# Tuning a minibinder against a DUF4387 domain-containing protein

Target sequence: MVKLKDIVKIVRSKNAGPFKLTIDLFFDDKDKYLLVKNSKTITKRKIAKIYRIPEENVEGIFFVDNVLGIKITIIKKTASDEIYATDVYGAQQHIPIMDLTIQP

Starting binder: SNPPLSLEQLKELLRSMLEMFGDDDEEDAEARRRVAGAKSEEEVRELIRKFVERRVRRFRRNGKYDEAEMLKKHAEEILGAQ

Predicted starting complex, target first:
């Protein structure tokens, strides 16, 4: 078993306007990307559980094969953003996903 | 040594780059409009080159060196040795 933080190359998060958060995962190795994609570990249900939100608020998970990237979009319920009230304006909102365990 | 990309594959590559490496600013919106209307592989290859050059420069200016190098690497691998 391996944690996402140990195989992803770059992780970033940012607010996309007042009502959305995006989390981008970048891989520099096709095998690592496919390991994560094919494990089916990154799903709307799993993301919703990690972020303690309704599953319908995970707007999308997009696997961008051409550039070995995964984009996760989360809808915030309010403009004041309550997922990580103490973070630096969205820059730290990816931390909960980093400990996700990838199981083959 | 990948097979040559078709026009539609090149368009999808630029859209993928815009999705993962773009910021949805006005220059990115213009690139999306131009790729939608592009009619030749050379047009789309030029749009990709312009996006990559602009975005790599911005990443480096902002200290995001890993993002810059990753975008460059994807462009070189997919567009071939140009």
């Amino acid at each position: 078993m391996v944690k996402l933080k140990d195989i992803v190359k770059i992780v970033r998060s940012k607010n996309a306007g007042p009502f959305k958060l995006t989390i981008d995962l970048f891989f520099d190795d096709k095998d690592k990307y496919l390991l994560v994609k094919n494990s089916k570990t990154i799903t709307k249900r799993k993301i919703a559980k990690i972020y303690r939100i309704p599953e319908e608020n995970v707007e999308g998970i997009f696997f961008v094969d051409n550039v070995l990237g995964i984009k996760i979009t989360i809808i915030k319920k309010t403009a004041s953003d309550e997922i990580y009230a103490t973070d630096v304006y969205g820059a730290q909102q990816h931390i909960p996903i980093m400990d996700l365990t990838i199981q083959p | 040594s990948n097979p040559p990309l078709s026009l539609e594959q090149l368009k999808e590559l630029l859209r993928s780059m815009l999705e993962m490496f773009g910021d949805d600013d006005e220059e990115d919106a213009e690139a999306r409009r131009r790729v939608a209307g592009a009619k030749s592989e050379e047009e789309v290859r030029e749009l990709i080159r312009k996006f990559v050059e602009r975005r790599v420069r911005r990443f480096r200016r902002n200290g995001k060196y890993d993002e810059a190098e990753m975008l460059k690497k994807h462009a070189e691998e997919i567009l071939g040795a140009q």

Every structure and every effect on binding here is a computational prediction, not a measurement.

## 1. His74 to Tyr

Binder His74, in helix 4, touches target Val67 and Leu68 and hydrogen-bonds to the Val67 backbone. Is the predicted effect of Tyr on affinity enhancing, neutral or detrimental?

Prediction: Detrimental. The starting design remains the incumbent. Tyr keeps these contacts, so they do not explain the decline. Elsewhere, binder Asp23 loses its salt bridge to target Lys14.

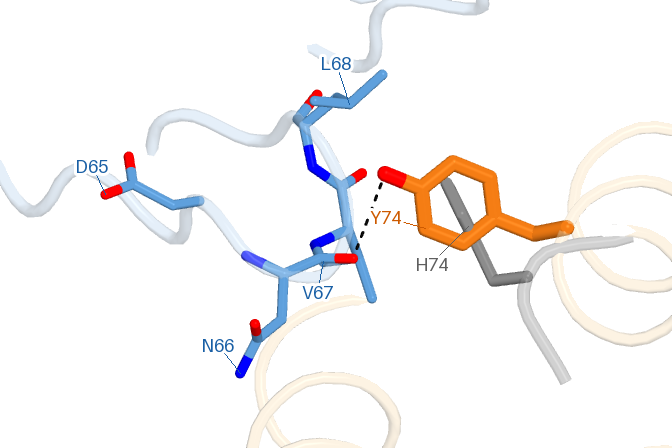
His74 to Tyr near target Val67 and Leu68, with the old side chain gray, the new orange and target residues blue. Each close-up shows one of several predicted models, with close polar atoms joined by dashes; a bond that most other predictions lack is treated as absent in the text.

## 2. Tyr65 to Val

Binder Tyr65, in helix 4, makes no lasting target contact. Is binding predicted to improve with Val?

Prediction: No, it stays about the same, and the incumbent stands. Val is equally detached, which probably explains the tolerance.

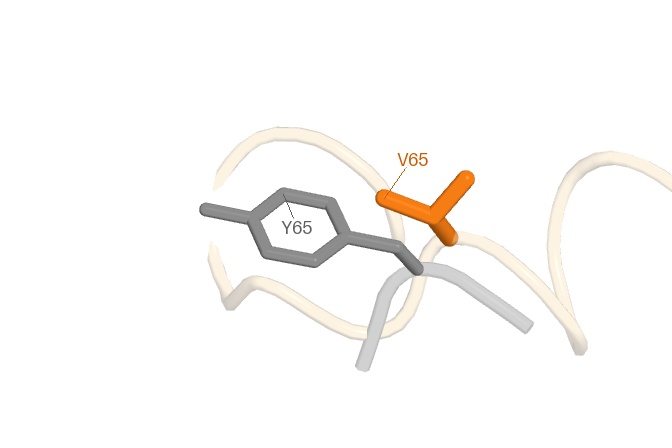
Tyr65 to Val, with no target residue close enough to draw.

## 3. Glu19 to Phe, Val35 to Ala, Phe59 to Leu

Binder Glu19 (helix 1) rests against target Lys71, Val35 (helix 2) is off the interface, and Phe59 (helix 3) grazes target Arg12. Is this variant's predicted binding stronger or weaker?

Prediction: Stronger. All three mutations enter the incumbent. Phe19 adds target Phe62 and Val64, while Ala35 and Leu59 make no steady contact. Binder Glu67 also gains a salt bridge to target Arg12. The added hydrophobic packing is a plausible cause, though no mutation is isolated.

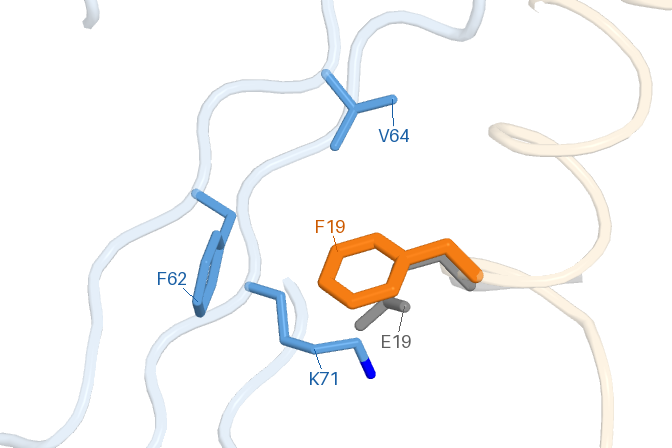
Glu19 to Phe near target Phe62, Val64 and Lys71.

## 4. Met20 to Tyr, Phe21 to Tyr, Lys73 to Arg

Binder Met20 (helix 1) nestles among target Asp24, Phe26, Val64, Val67, Gly69, Ile70 and Lys71. Its neighbor Phe21 touches target Phe26 and Val67, and binder Lys73 (helix 4) brushes target Asp28. How would you classify the predicted effect on affinity?

Prediction: Strongly detrimental, so the incumbent stays. Both tyrosines keep the old packing, Tyr20 even adds hydrogen bonds, and Arg73 loses touch. Binder Ser16, Met70 and His74 each shed a contact, suggesting that a rigid ring at position 20 may disturb the overall fit.

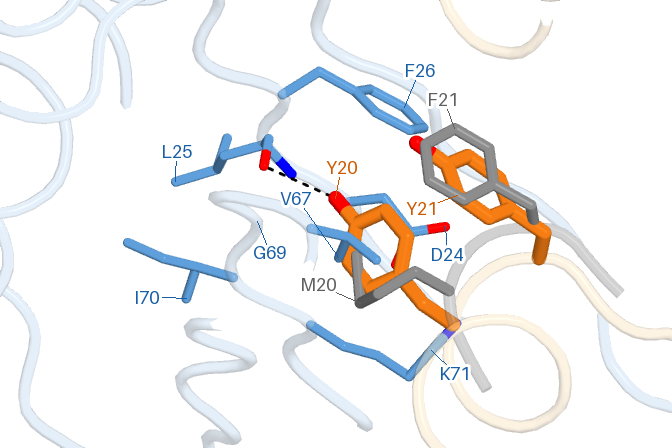
Met20 to Tyr and Phe21 to Tyr near target Phe26, Val67 and Lys71.

## 5. His74 to Glu

Binder His74 now hydrogen-bonds to the backbones of target Phe27 and Val67, and touches Val67 and Leu68. Is the variant expected to bind better?

Prediction: No, worse. His74 stays. Glu only skims these residues, probably because a carboxylate cannot donate hydrogen bonds to backbone carbonyls and suits nonpolar neighbors poorly.

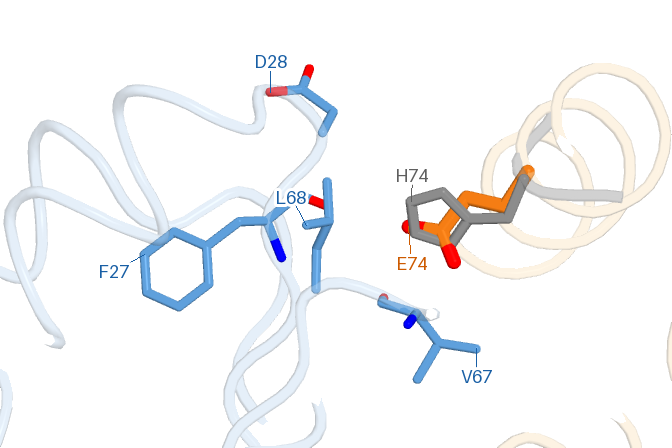
His74 to Glu near target Phe27, Val67 and Leu68.

## 6. Leu13 to Tyr

Binder Leu13, in helix 1, only just reaches target Asn66 and Val67. Stronger or weaker predicted binding with Tyr?

Prediction: Stronger. Tyr13 joins the incumbent. It settles against target Asn66, and its longer reach to this loop likely helps, although binder His74 loses its bond to target Phe27.

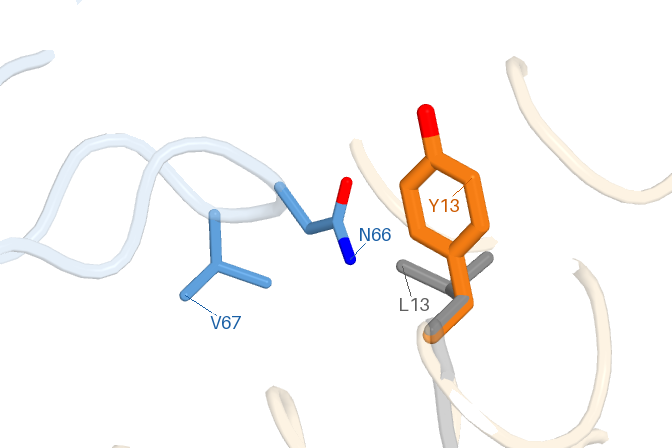
Leu13 to Tyr near target Asn66 and Val67.

## 7. Lys64 to Glu, Glu67 to Leu

Binder Lys64, in a loop, has no steady contact. Binder Glu67 (helix 4) touches target Ile10 and forms a salt bridge with Arg12. Is the predicted effect enhancing, neutral or detrimental?

Prediction: Enhancing. Both mutations are carried forward. Glu64 takes over the salt bridge, while Leu67 lies against target Ile10, Arg12 and Phe26. The pair apparently preserves charge pairing while covering more nonpolar surface.

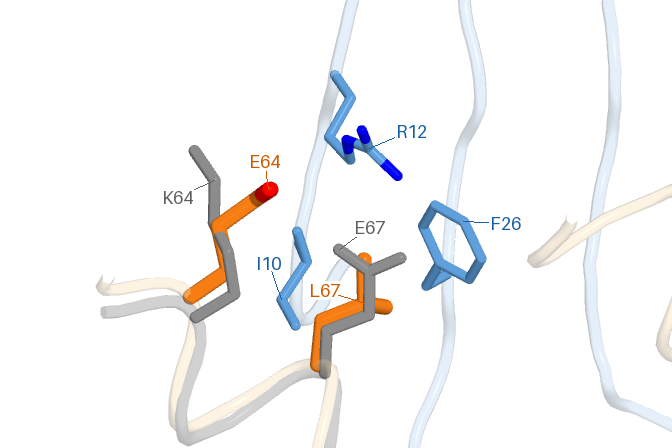
Lys64 to Glu and Glu67 to Leu near target Ile10, Arg12 and Phe26.

## 8. Asp66 to Glu, Met70 to Ile

In binder helix 4, Asp66 touches target Ile10, and Met70 spans target Lys9, Phe26, Phe27 and Asp28. Does predicted binding improve?

Prediction: No, it is about the same, and neither mutation is kept. Glu66 pairs with target Lys9, while Ile70 trades the two target phenylalanines for Ile10. Gains and losses may cancel.

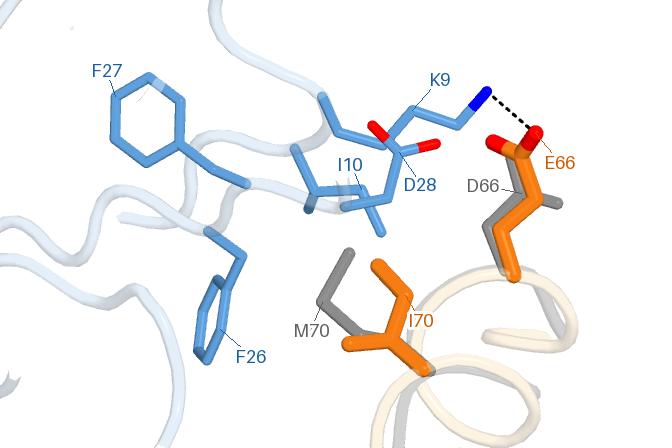
Asp66 to Glu and Met70 to Ile near target Lys9, Ile10 and Phe26.

## 9. Tyr13 to Glu, Ser16 to Lys, Met70 to Lys

Binder Tyr13 leans on target Asn66, and Ser16 (helix 1) hydrogen-bonds to Asn66 and touches Val67. Binder Met70 covers target Lys9 and Phe26 through Asp28. Is predicted binding stronger or weaker?

Prediction: Weaker, so the incumbent holds. Glu13 hydrogen-bonds to target Asn66, but Lys16 abandons it for Val64. Lys70 keeps target Phe26 and bonds to the Phe27 and Val67 backbones, leaving Lys9 and Asp28. Charges on this partly nonpolar surface may be costly.

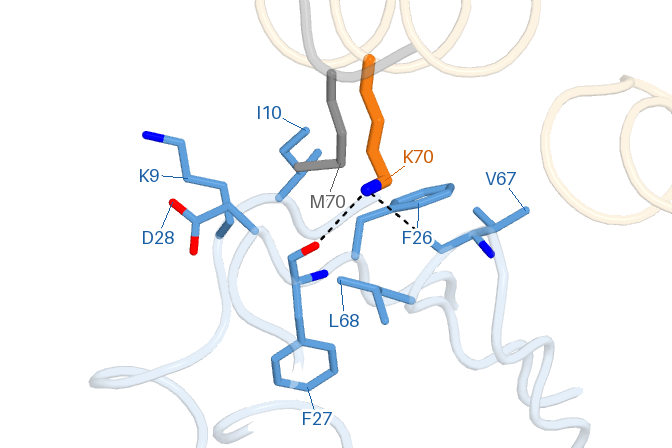
Met70 to Lys near target Phe26, Phe27 and Val67.

## 10. Met20 to Leu, Glu64 to Asp, Leu67 to Ala

Binder Met20 fills its pocket beside target Phe26, Glu64 pairs with target Arg12, and Leu67 covers target Ile10, Arg12 and Phe26. Enhancing, neutral or detrimental for predicted affinity?

Prediction: Strongly detrimental. The incumbent remains. Leu20 retains only target Phe26, Gly69 and Lys71, Asp64 loses the salt bridge, and Ala67 touches only target Ile10. All three are shorter, so lost reach is the likely cause.

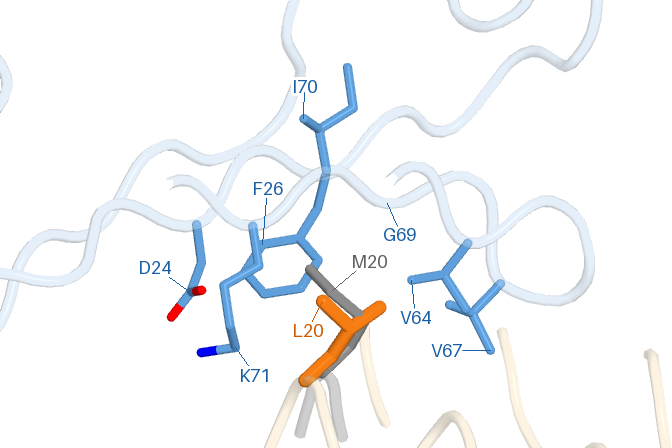
Met20 to Leu near target Phe26, Gly69 and Lys71.

## 11. Tyr65 to Val, Asp66 to Ala

Binder Tyr65 is clear of the target, while Asp66 touches target Ile10. Is better binding predicted?

Prediction: No, about the same, leaving the incumbent in place. Val65 stays clear and Ala66 only grazes target Ile10, suggesting that this contact contributes little.

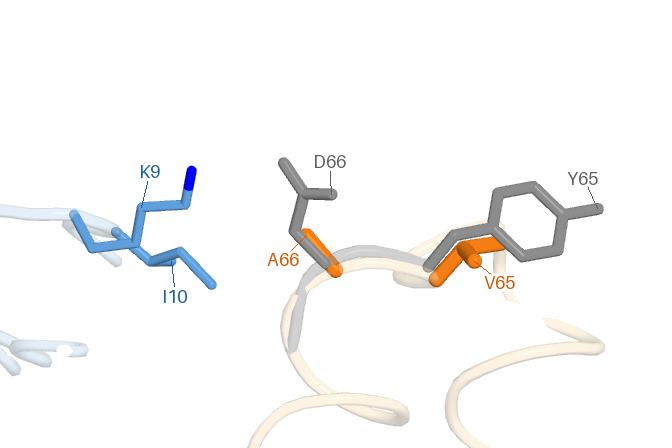
Tyr65 to Val and Asp66 to Ala, with target Lys9 and Ile10.

## 12. Met20 to Ile, Lys73 to Tyr

Binder Met20 reaches across target Asp24, Phe26, Val64, Val67 and Gly69 through Lys71. Binder Lys73 has no steady partner. Stronger or weaker predicted binding?

Prediction: Weaker. Neither mutation is adopted. Ile20 loses target Asp24, Val64 and Val67, and Tyr73 finds no partner. A short, branched side chain probably fills the pocket less well than flexible Met.

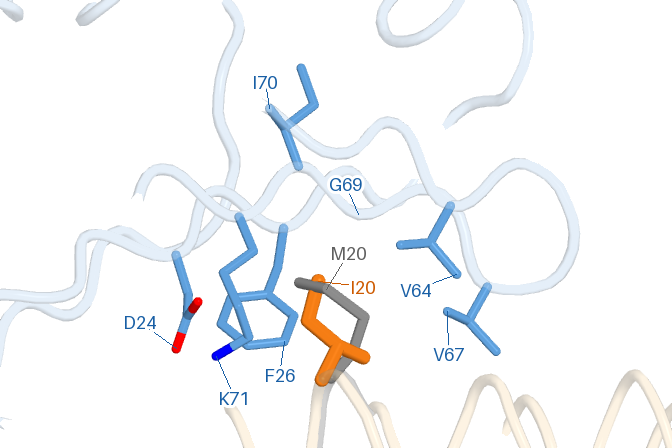
Met20 to Ile near target Asp24, Phe26, Val64 and Val67.

## 13. Leu67 to Phe

Binder Leu67 sits against target Ile10, Arg12 and Phe26. How would you classify the predicted effect of Phe?

Prediction: Neutral. Leu67 stays. Phe touches the same residues, so either large hydrophobe seems to serve. Binder Asp23 again loses its salt bridge, without a net penalty.

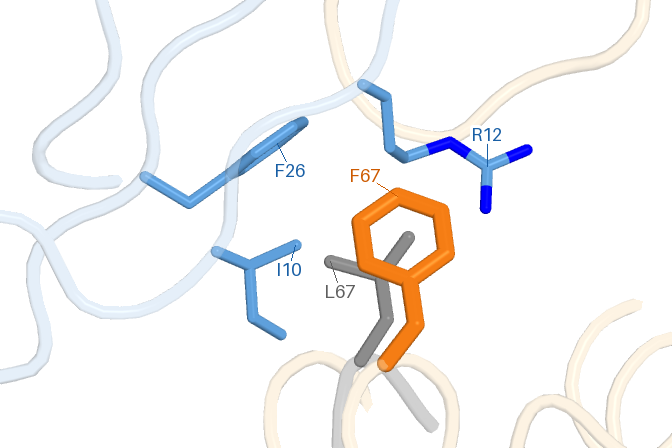
Leu67 to Phe near target Ile10, Arg12 and Phe26.

## 14. Ser16 to Lys, Leu67 to Phe, Met70 to Tyr

Binder Ser16 contacts target Asn66 and Val67, Leu67 covers target Ile10, Arg12 and Phe26, and Met70 spans target Lys9 and Phe26 through Asp28. Is the variant expected to bind better?

Prediction: No, much worse. The incumbent stands. Lys16 touches target Val64 and Asn66 without Ser's hydrogen bond. Phe67 keeps its partners, and Tyr70 adds target Ile10 and a bond to the Phe27 backbone. Since Phe67 alone is neutral, suspicion falls on Lys16, Tyr70 or crowding between the new rings.

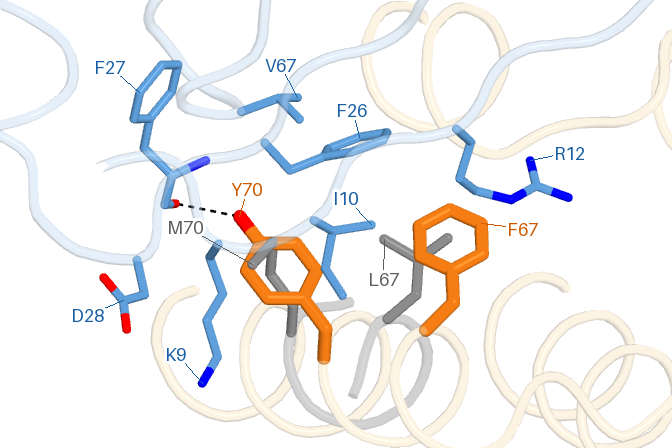
Leu67 to Phe and Met70 to Tyr near target Ile10, Phe26 and Phe27.

## 15. Glu12 to Leu, Gly22 to Pro, Asp66 to Leu

Binder Glu12 (helix 1) skims target Asn66, Gly22 (a loop) skims target Lys14, and Asp66 touches target Ile10. Is predicted binding stronger or weaker?

Prediction: Far weaker, and the incumbent is retained. The mutated positions' contacts hardly change, but binder Phe19 loses a backbone hydrogen bond to target Lys71, and Met20 loses target Ile70. Rigid proline may distort the end of helix 1, though it is not tested alone.

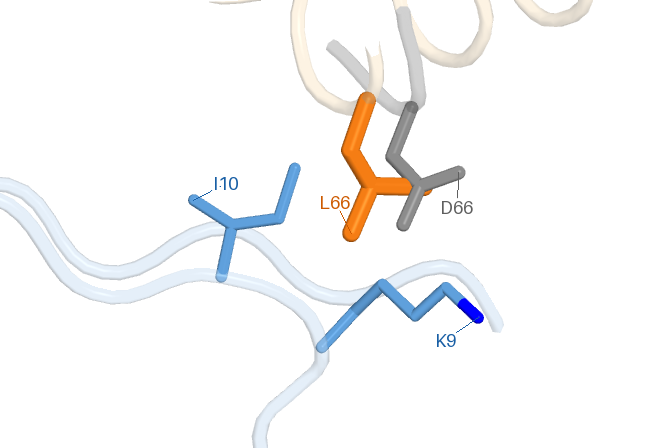
Asp66 to Leu near target Lys9 and Ile10.

## 16. Met20 to Val, Phe21 to Ile

Binder Met20 occupies its pocket, and Phe21 shares target Phe26 and Val67 with it. Is the predicted effect enhancing, neutral or detrimental?

Prediction: Strongly detrimental. The incumbent stays. The variant cannot be placed reliably on the target, so its contacts are unknown. Two smaller, beta-branched residues probably underfill the site and may weaken the helix.

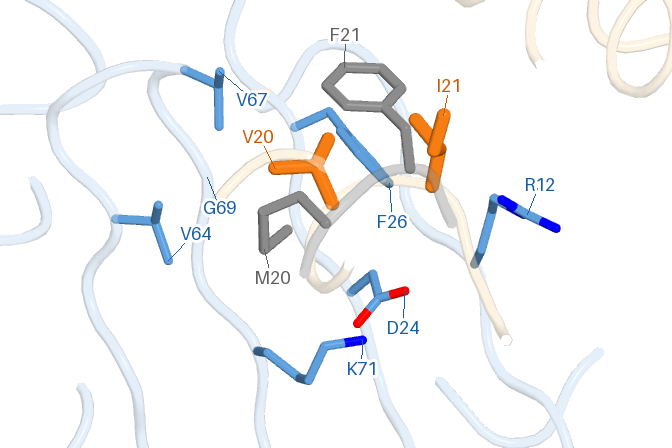
Met20 to Val and Phe21 to Ile, laid onto the incumbent's pose near target Phe26 and Val67.

## 17. Tyr13 to Arg, Phe21 to Tyr

Binder Tyr13 rests on target Asn66, and Phe21 on target Phe26 and Val67. Does predicted binding improve?

Prediction: No, it is about the same, so the incumbent is unchanged. Arg13 both touches and hydrogen-bonds to target Asn66, while Tyr21 preserves the ring's contacts. This tolerance suggests that Tyr21 is not the main problem in variant 4.

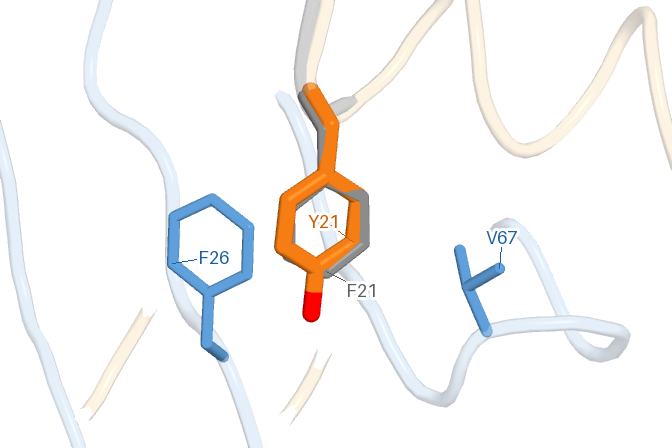
Phe21 to Tyr near target Phe26 and Val67.

## What the predictions favor

The best design is variant 7, which also carries the mutations of variants 3 and 6 and is predicted to bind far better than the starting binder.

Final sequence: SNPPLSLEQLKEYLRSMLFMFGDDDEEDAEARRRAAGAKSEEEVRELIRKFVERRVRRLRRNGEYDLAEMLKKHAEEILGAQ

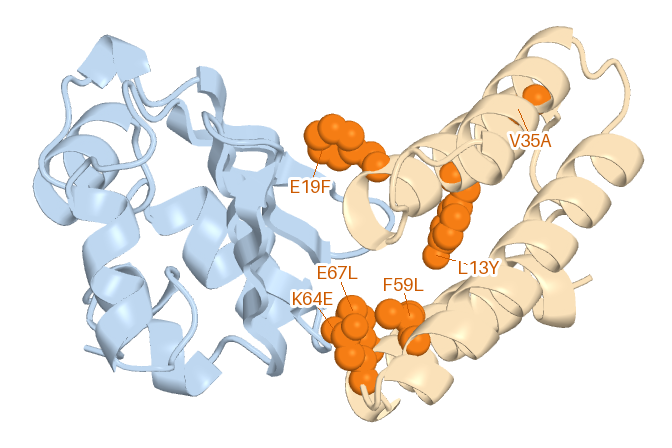
The final complex, with the target pale blue, the binder pale orange and mutated side chains as orange spheres.

The predictions favor hydrophobic coverage around target Phe26, Val64 and Val67: flexible Met at binder position 20, flanked by aromatic rings at 19 and 21. Toward target Ile10 and Phe26, they favor Leu or Phe at binder 67 and Met, or possibly Ile, at 70.

At the edges, the favored binder has Glu64 reaching target Arg12, Ser16 and a long side chain at 13 meeting target Asn66, and His74 bonding to the target Val67 backbone. Binder positions 65 and 66 appear permissive.

Avoid Tyr or Glu at binder position 74. Every variant replacing Met20 also has weaker predicted binding, as do those with Lys16, Pro22, or Lys or Tyr at 70, although these mutations are only tested in combinations.